Designing an antibody Fv against a Scalindua integrase

A binder for this site on the Scalindua integrase had to fit a chemically mixed surface. Its strands and loops set acidic and basic side chains among aromatic rings, aliphatic patches and exposed backbone, so a group suited to one spot could be out of place a residue away.

Target sequence: MYANIDDFVEDLNKLKKEYLPNSELETVYKRTDKVSIRITISSSIFIDVYANIENNRYDLSLIKDNQRVFGYDNLESWHYHPLNKQDDHIEIDEPSFNKIFNELTNLIHIL

Starting Fv: VH: EVQLVESGGNLVQPGGSLRLSCEVSGFTFSNYYMSWVRQAPGQGLEWLSIISYRGSAYYAESVKDRFTISRPDSKNTLYLQMNSLRAEDTGTYFCARVTLSLPYALDVWGQGTTVTVSS VL: DIQMTQSPSSLSASVGDRVTITCQASQDNDNPVNWYQQKPGKAPKLLIYGDDNRYTGVSSKFSGSGSGTHFTLTISSLQPEDIATYYCQQTDEYSSSFGGGTKVEIK

The predicted pose of the binder on its target:
């Protein structure tokens, strides 16, 4: 995925600017090889993003009312959690972050 | 309301076993990492274990090979199986929910269940 | 395991004082630090996560800071309701450790 955390953050900022220009992006914490970011859509809707470049670990979660309602992550393997079926793990090939942001944006519009 | 309710704390003899339960409600259990933390009387907090939503478990060295964390999703219950108990295992045992957004903070805690290991 | 050395172990301060509690990691392993408040006989409550982010509903008098191996929790104006023991925690997705705690009292 990424060899450098700064490259990940740069691409994430580009995707946020393209898909969610009216949202607020806040870095929760950043380290040499780890980052946690919250993108705030509203007072109750967020996208939480985690990356650990050292362990090749990623998590992008759509949060509504303090619960994950959709998300992509590669804990053990890449999968996603469908809207309204949060217990499901749908296995997939490695997704592009562009695809993930497109899907997240579409879901935000129907929330 | 998010709630975590521990049970199963008891008086046991050294070398004995005990299973703690933590019943969860108010959130989708299968989406969260869960953790056990203990506190000996008058002492600080000691992290014991974490389990991923897919069941991968990790332990503190002090309890590795004696304690087993488990989370059969069909029951909305977190368990801690404690074997070969020792006097130093005496304390209050808390279950805790790990935040969805990393940095793996413990955002919801139960009130704890008390384990006493004494001959 | 990363050892978290928390200081002081206890302190007494006057109402309105600024209080600073420190926590030092035995090595820098790139992990964030969280802070908890525990009142006697109660479960801990999350105050600060990811070094300096206040958890929902936490008073702005609490602030966190730090980097590398050195982290602090600050209470800007100590009040009677802040009597508690405070704990730092370093964590990643596989392991964690707590500091030894700082008992805060009003003199």
């Amino acid at each position: 995925m990424y060899a450098n955390i700064d490259d990940f953050v740069e691409d994430l900022n580009k995707l946020k600017k393209e898909y969610l220009p009216n949202s607020e992006l806040e870095t929760v914490y950043k380290r040499t090889d780890k980052v946690s970011i919250r993108i705030t859509i509203s007072s109750s809707i967020f996208i939480d993003v985690y990356a650990n470049i050292e362990n090749n670990r990623y998590d992008l979660s759509l949060i509504k009312d303090n619960q994950r309602v959709f998300g992509y992550d590669n804990l053990e393997s890449w999968h996603y959690h469908p809207l309204n079926k949060q217990d499901d793990h749908i296995e997939i090939d490695e997704p592009s972050f562009n695809k993930i942001f497109n899907e997240l944006t579409n879901l935000i519009h129907i929330l | 309301e998010v709630q975590l309710v521990e049970s199963g704390g008891n008086l046991v003899q050294p070398g004995g076993s005990l299973r703690l339960s933590c019943e969860v409600s108010g959130f989708t259990f299968s989406n969260y990492y869960m953790s056990w933390v203990r506190q000996a009387p008058g002492q600080g907090l000691e992290w014991l274990s974490i389990i991923s939503y897919r069941g991968s478990a990790y332990y503190a060295e002090s309890v590795k090979d004696r304690f087993t964390i488990s989370r059969p999703d069909s029951k909305n219950t977190l368990y801690l199986q404690m074997n070969s108990l020792r006097a130093e295992d005496t304390g209050t045992y808390f279950c805790a929910r790990v935040t969805l957004s990393l940095p793996y903070a413990l955002d919801v805690w139960g009130q704890g269940t008390t384990v006493t290991v004494s001959s | 395991d990363i050892q978290m050395t928390q200081s002081p172990s206890s302190l007494s301060a006057s109402v309105g004082d600024r209080v600073t509690i420190t926590c030092q990691a035995s090595q820098d392993n790139d992990n964030p630090v969280n802070w908890y408040q525990q009142k006697p006989g109660k479960a801990p409550k999350l105050l600060i996560y990811g070094d300096d982010n206040r958890y929902t509903g936490v008073s702005s008098k609490f602030s966190g800071s730090g980097s590398g191996t050195h982290f602090t929790l600050t209470i800007s104006s100590l009040q009677p309701e802040d009597i508690a023991t405070y704990y730092c925690q370093q964590t990643d997705e596989y392991s964690s450790s707590f500091g030894g705690g700082t008992k805060v009292e009003i003199k």

All structures and outcomes were computed, with each effect resting on a predicted interface and none on an experiment. Numbering is sequential along each chain; binder residues are marked VH or VL, and unmarked residues belong to the target. Each candidate was compared with the baseline, the best design up to that point.

When VL N53I was introduced, predicted binding weakened sharply. VL Asn53, in CDR-L2, had hydrogen-bonded to the backbone of Val28, which an isoleucine side chain cannot do. The candidate could not be placed reliably on the target, so the importance of that bond was only an inference.

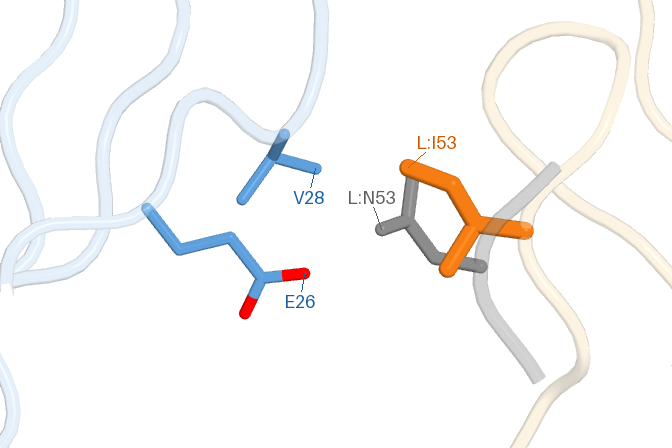
VL N53I is shown near Glu26 and Val28, with the old side chain gray, the new one orange and target residues blue. Here and below, any dashes link polar atoms that lie close in one sampled model; a bond that most other predictions lack is treated as absent in the text.

The VH L102H candidate was built from the baseline and was predicted to be the stronger binder. Like the leucine, this CDR-H3 histidine lay against Tyr50 and made a backbone hydrogen bond to Ser36. An imidazole may suit a tyrosine neighbor, but the contacts did not explain the gain. This candidate became the baseline.

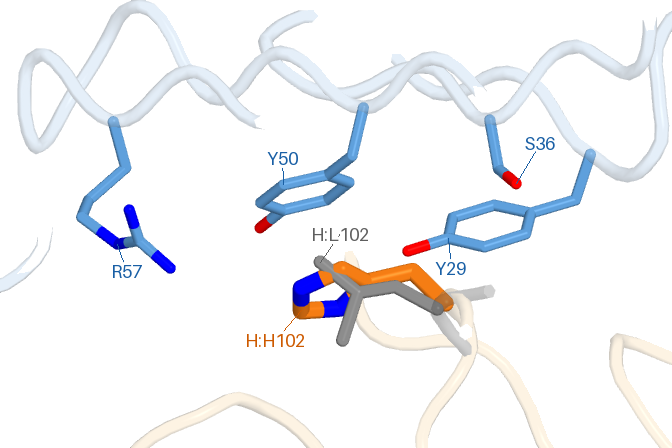
VH L102H is shown with Tyr29, Ser36, Tyr50 and Arg57.

Versus the baseline, VH S52G was modelled as an equally good binder. VH Ser52, in CDR-H2, had only grazed Leu75, and glycine made no lasting contact. Nearby, VH Tyr33 and VH Tyr53 stopped packing against Leu75, and the latter replaced VH Asn31 as a hydrogen-bond partner of Arg68. These changes apparently balanced, and the serine was kept.

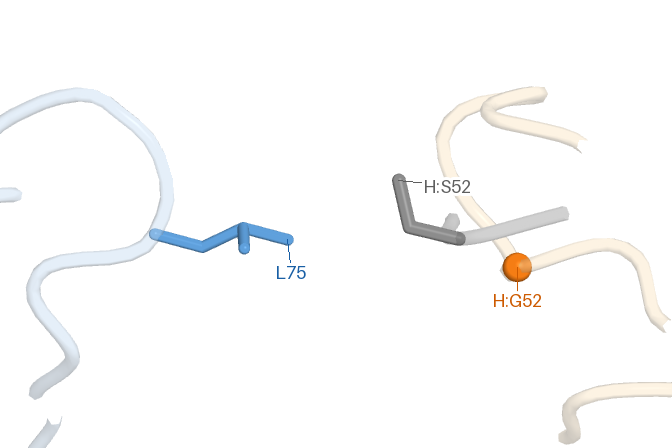
VH S52G is shown beside Leu75.

Grafting VL E93D onto the baseline left its predicted grip essentially unchanged. The CDR-L3 glutamate had formed a salt bridge with Arg57, whereas the shorter aspartate hydrogen-bonded to Tyr50, Asn52 and Asn55. One set of polar partners seemed to compensate for the other, and the substitution was not adopted.

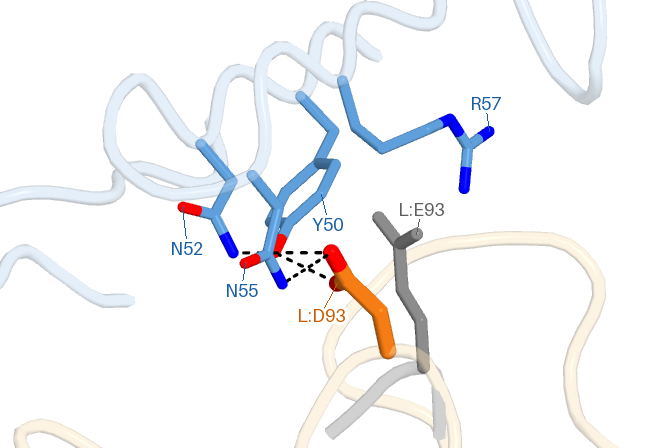
VL E93D is shown with Tyr50, Asn52, Asn55 and Arg57.

With VH S30D/Y32W and VL P32D introduced together, computed binding fell steeply. No dependable binding mode emerged. VH Ser30 had hydrogen-bonded to Asp87, VH Tyr32 had brushed Asn66, and VL Pro32 had rested against Tyr29. An acid facing Asp87, a bulkier ring and a charge replacing the proline were all plausible liabilities, but they could not be separated.

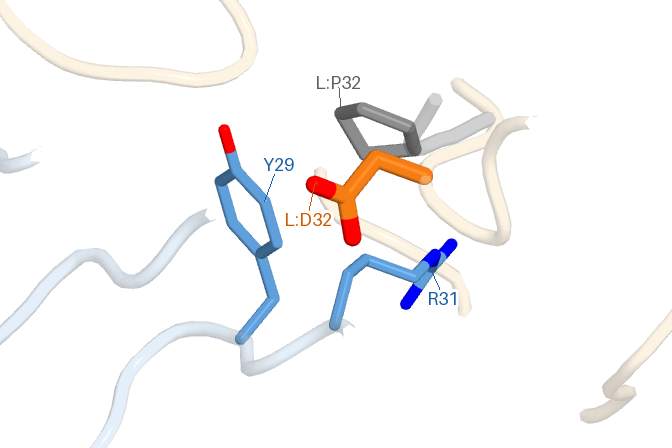
VL P32D is shown near Tyr29 and Arg31, with the candidate superimposed on the earlier design's pose.

The VH S30L/S56G candidate was predicted to be neither stronger nor weaker than the baseline. VH Leu30 still touched Asp87 but could not hydrogen-bond to it, and VH Gly56 gave up the serine's bond to Glu76. Neither hydroxyl therefore appeared essential. The baseline was retained.

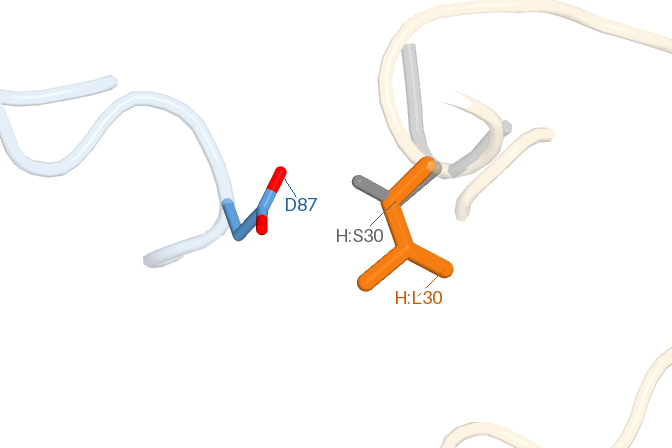
VH S30L is shown beside Asp87.

Versus the baseline, VH S101N/H102R was a much weaker binder in the model. VH Asn101 remained against Asp48 but lacked the serine's hydrogen bond. VH Arg102 kept the Ser36 and Tyr50 contacts, reached Tyr29 and formed a salt bridge with Asp59, yet also brought its positive charge near Arg57. The lost bond, the repulsion or both may have outweighed the new contacts.

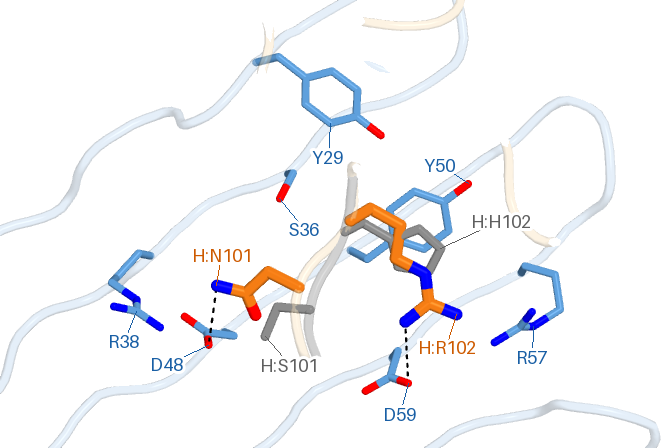
VH S101N/H102R is shown with Tyr29, Ser36, Arg38, Asp48, Tyr50, Arg57 and Asp59.

Grafting VH T28I/N31E/A105G onto the baseline improved its predicted grip. In CDR-H1, VH Ile28 settled against Gln67 and Gln86, where threonine had made only glancing contacts. VH Glu31 replaced a hydrogen bond to Arg68 with a salt bridge and also touched Gln86. VH residue 105 had no persistent target contact in either form. Charge pairing was an attractive explanation, though unproven, and all three substitutions were carried forward.

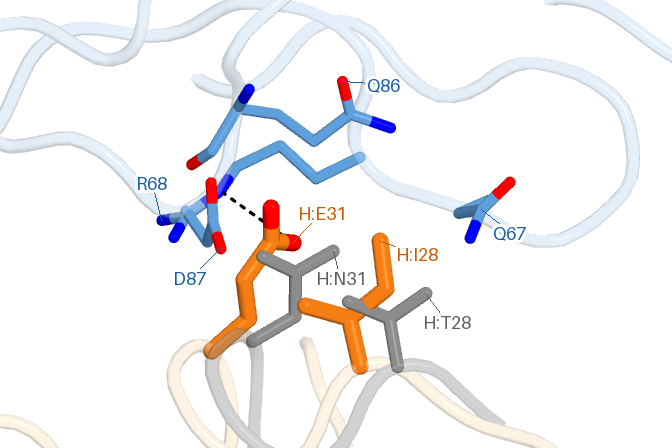
VH T28I/N31E is shown with Gln67, Arg68, Gln86 and Asp87.

When VH I28T was introduced, predicted binding stayed about the same. The restored threonine merely skimmed Gln86 and Asp87, so the isoleucine's packing seemed to contribute little. The preceding gain more likely came from VH Glu31, VH Gly105 or both. The baseline kept its isoleucine.

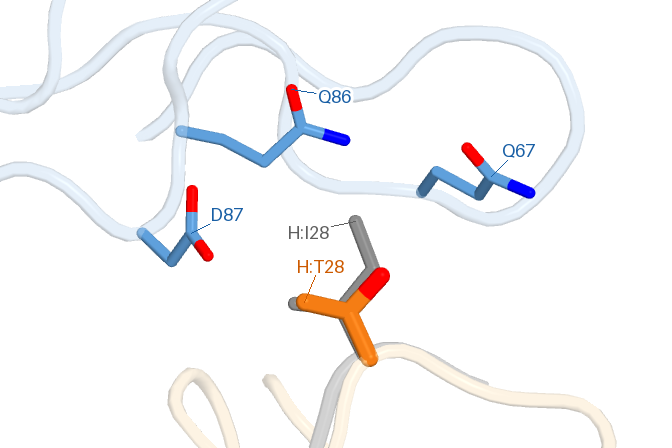
VH I28T is shown with Gln67, Gln86 and Asp87.

The VH E31M/Y32L/S101K candidate was computed to be weaker than the baseline. VH Met31 lay against Arg68 and Gln86 but could form no salt bridge, and VH Leu32 lost the tyrosine's faint contact with Asn66. VH Lys101 touched Val28 and Asp48, but it lacked the hydrogen bond to Asp48 and approached the like-charged Arg38. Any of these changes could have contributed.

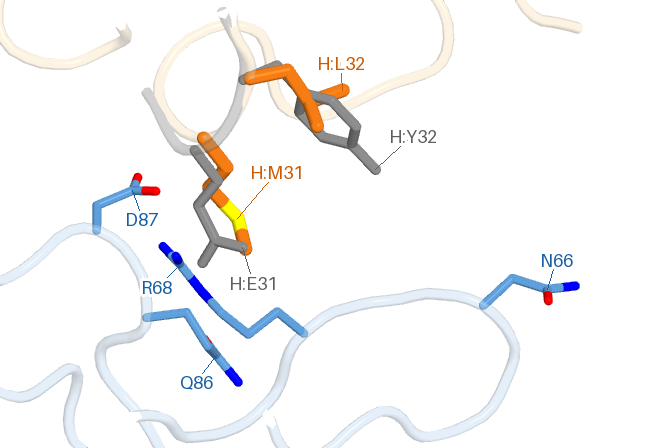
VH E31M/Y32L is shown with Asn66, Arg68, Gln86 and Asp87.

Versus the baseline, the candidate combining VH E31D/H102L with VL D52S was also predicted to bind more weakly. VH Asp31 preserved the Arg68 salt bridge but no longer reached Gln86, and VL Ser52 lost a marginal contact with Val28. VH Leu102 made the same contacts as histidine. Its return undid an earlier gain, making it a likely contributor, though not necessarily the only one.

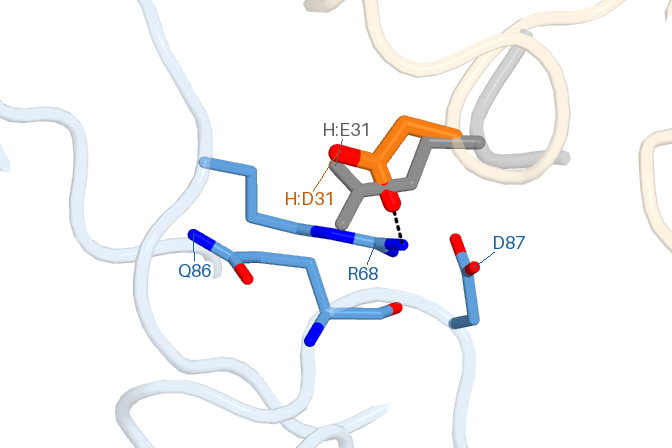
VH E31D is shown with Arg68, Gln86 and Asp87.

Grafting VH S30T and VL G50N onto the baseline greatly loosened its predicted grip. VH Thr30 packed against Asp87, while VL Asn50 hydrogen-bonded to the Val28 backbone and pressed on Tyr29; both had replaced residues with little contact. However, VL Asp30 lost its packing on Thr32 and its backbone bond to Lys34. Since VH position 30 had tolerated leucine, crowding at VL position 50 was the likelier cause, although it was not tested alone.

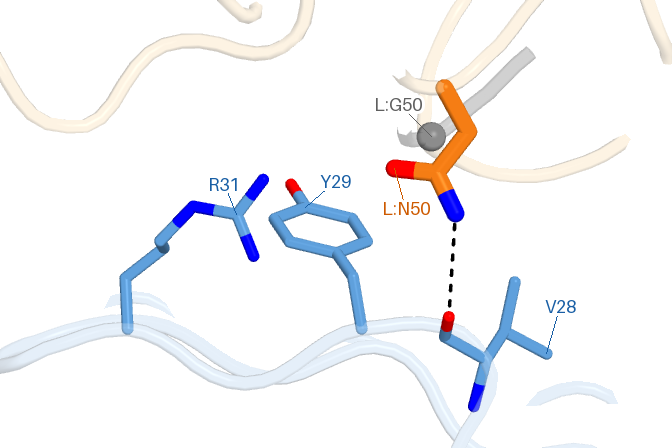
VL G50N is shown with Val28, Tyr29 and Arg31.

When VH R54L and VL D30Y were introduced, predicted binding improved. VH Arg54 had formed salt bridges with Glu76 and Glu91 and several hydrogen bonds; leucine gave these up and packed against Leu75, Glu76 and His89. In CDR-L1, VL Asp30 had sat close to the like-charged Asp33. Tyrosine lost the hydrogen bonds to Thr32 and Asp33 but lay against Arg31 and Asp33, keeping the backbone bond to Lys34. Relief of repulsion and better nonpolar packing were both possible causes, and the pair entered the baseline.

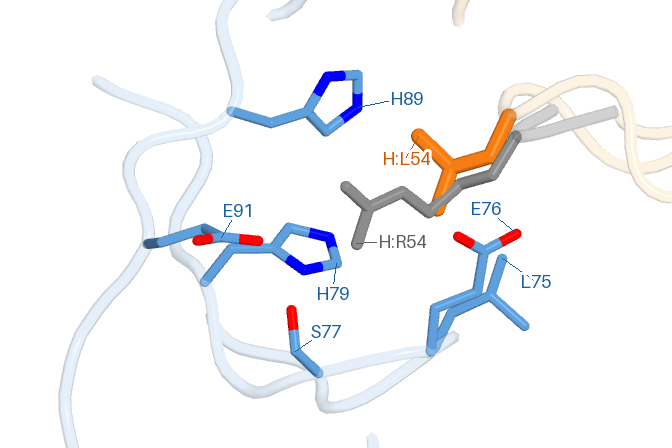
VH R54L is shown with Leu75, Glu76, Ser77, His79, His89 and Glu91.

The VL Y30F candidate was modelled as neither stronger nor weaker than this baseline. Phenylalanine retained the backbone bond to Lys34 but no longer packed against Arg31 or Asp33. The hydroxyl and that packing thus seemed dispensable, suggesting that any benefit here came from removing the negative charge. The tyrosine stayed.

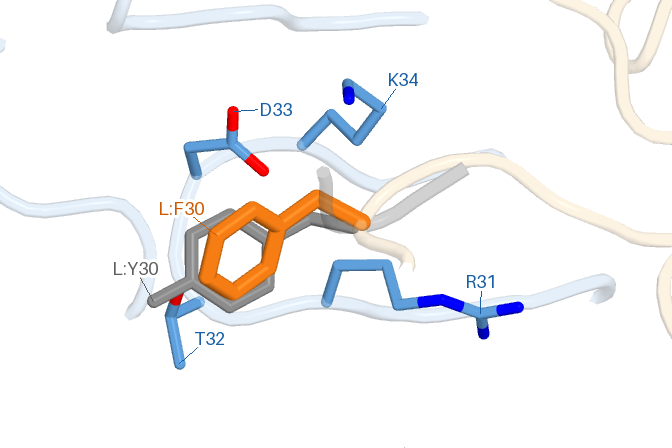
VL Y30F is shown with Arg31, Thr32, Asp33 and Lys34.

Versus the baseline, VH L100M with VL P32L was predicted to be far weaker. VH Met100 contacted Arg68 instead of the leucine's partner, Gln67. VL Leu32 still met Tyr29, but VL Asn31 lost its backbone bond to Arg31, VL Tyr49 left Val28 and VL Glu93 stopped packing against Arg57. Removing the rigid proline may have unsettled the VL contacts, though the methionine could not be excluded.

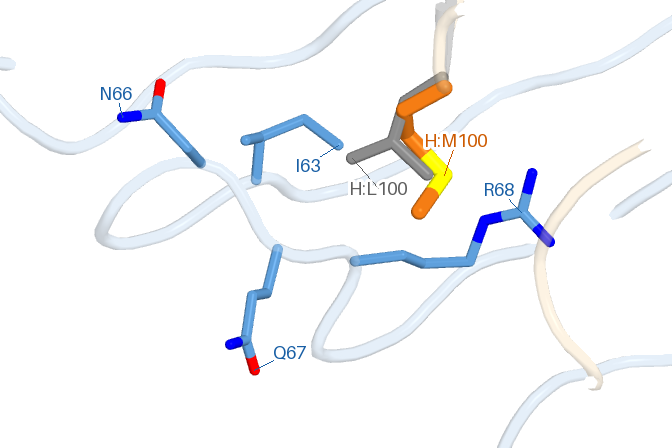
VH L100M is shown with Ile63, Asn66, Gln67 and Arg68.

The best design therefore carried VH T28I/N31E/R54L/L102H/A105G and VL D30Y. It had a confidently modelled interface and was predicted to bind far better than the starting Fv.

Final Fv: VH: EVQLVESGGNLVQPGGSLRLSCEVSGFIFSEYYMSWVRQAPGQGLEWLSIISYLGSAYYAESVKDRFTISRPDSKNTLYLQMNSLRAEDTGTYFCARVTLSHPYGLDVWGQGTTVTVSS VL: DIQMTQSPSSLSASVGDRVTITCQASQDNYNPVNWYQQKPGKAPKLLIYGDDNRYTGVSSKFSGSGSGTHFTLTISSLQPEDIATYYCQQTDEYSSSFGGGTKVEIK

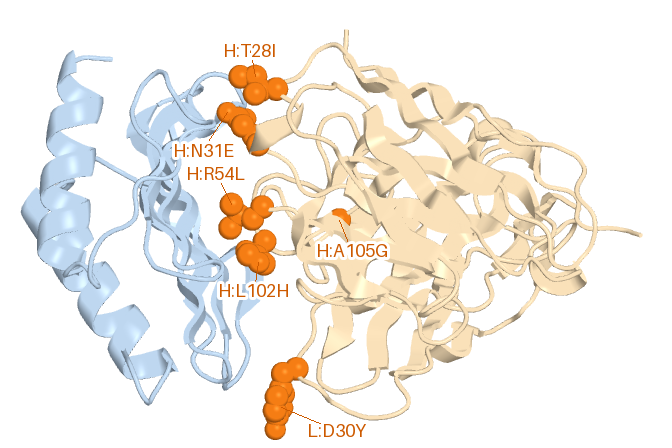
The final complex is shown with the target pale blue, the binder pale orange and side chains differing from the start as orange spheres.

Overall, the predictions favored histidine at VH 102 against Tyr50, a small hydrogen-bonding serine at VH 101 beside Asp48, and asparagine at VL 53 facing the Val28 backbone. VH Tyr53, never varied, bonded to Asp73, His79 and His81. In combination with other changes, the predictions also favored leucine at VH 54 near Leu75, an uncharged aromatic at VL 30, and glutamate at VH 31, although the final model showed that glutamate against Gln86 without its Arg68 salt bridge. VH 28, 30, 52 and 56 and VL 93 tolerated some change.

The clearest substitution to avoid was isoleucine at VL 53. On evidence from combined substitutions, the predictions also argued against replacing VL Pro32 or VH Leu100, enlarging VL Gly50, or placing positive charge at VH 101 or 102 near the target's arginines.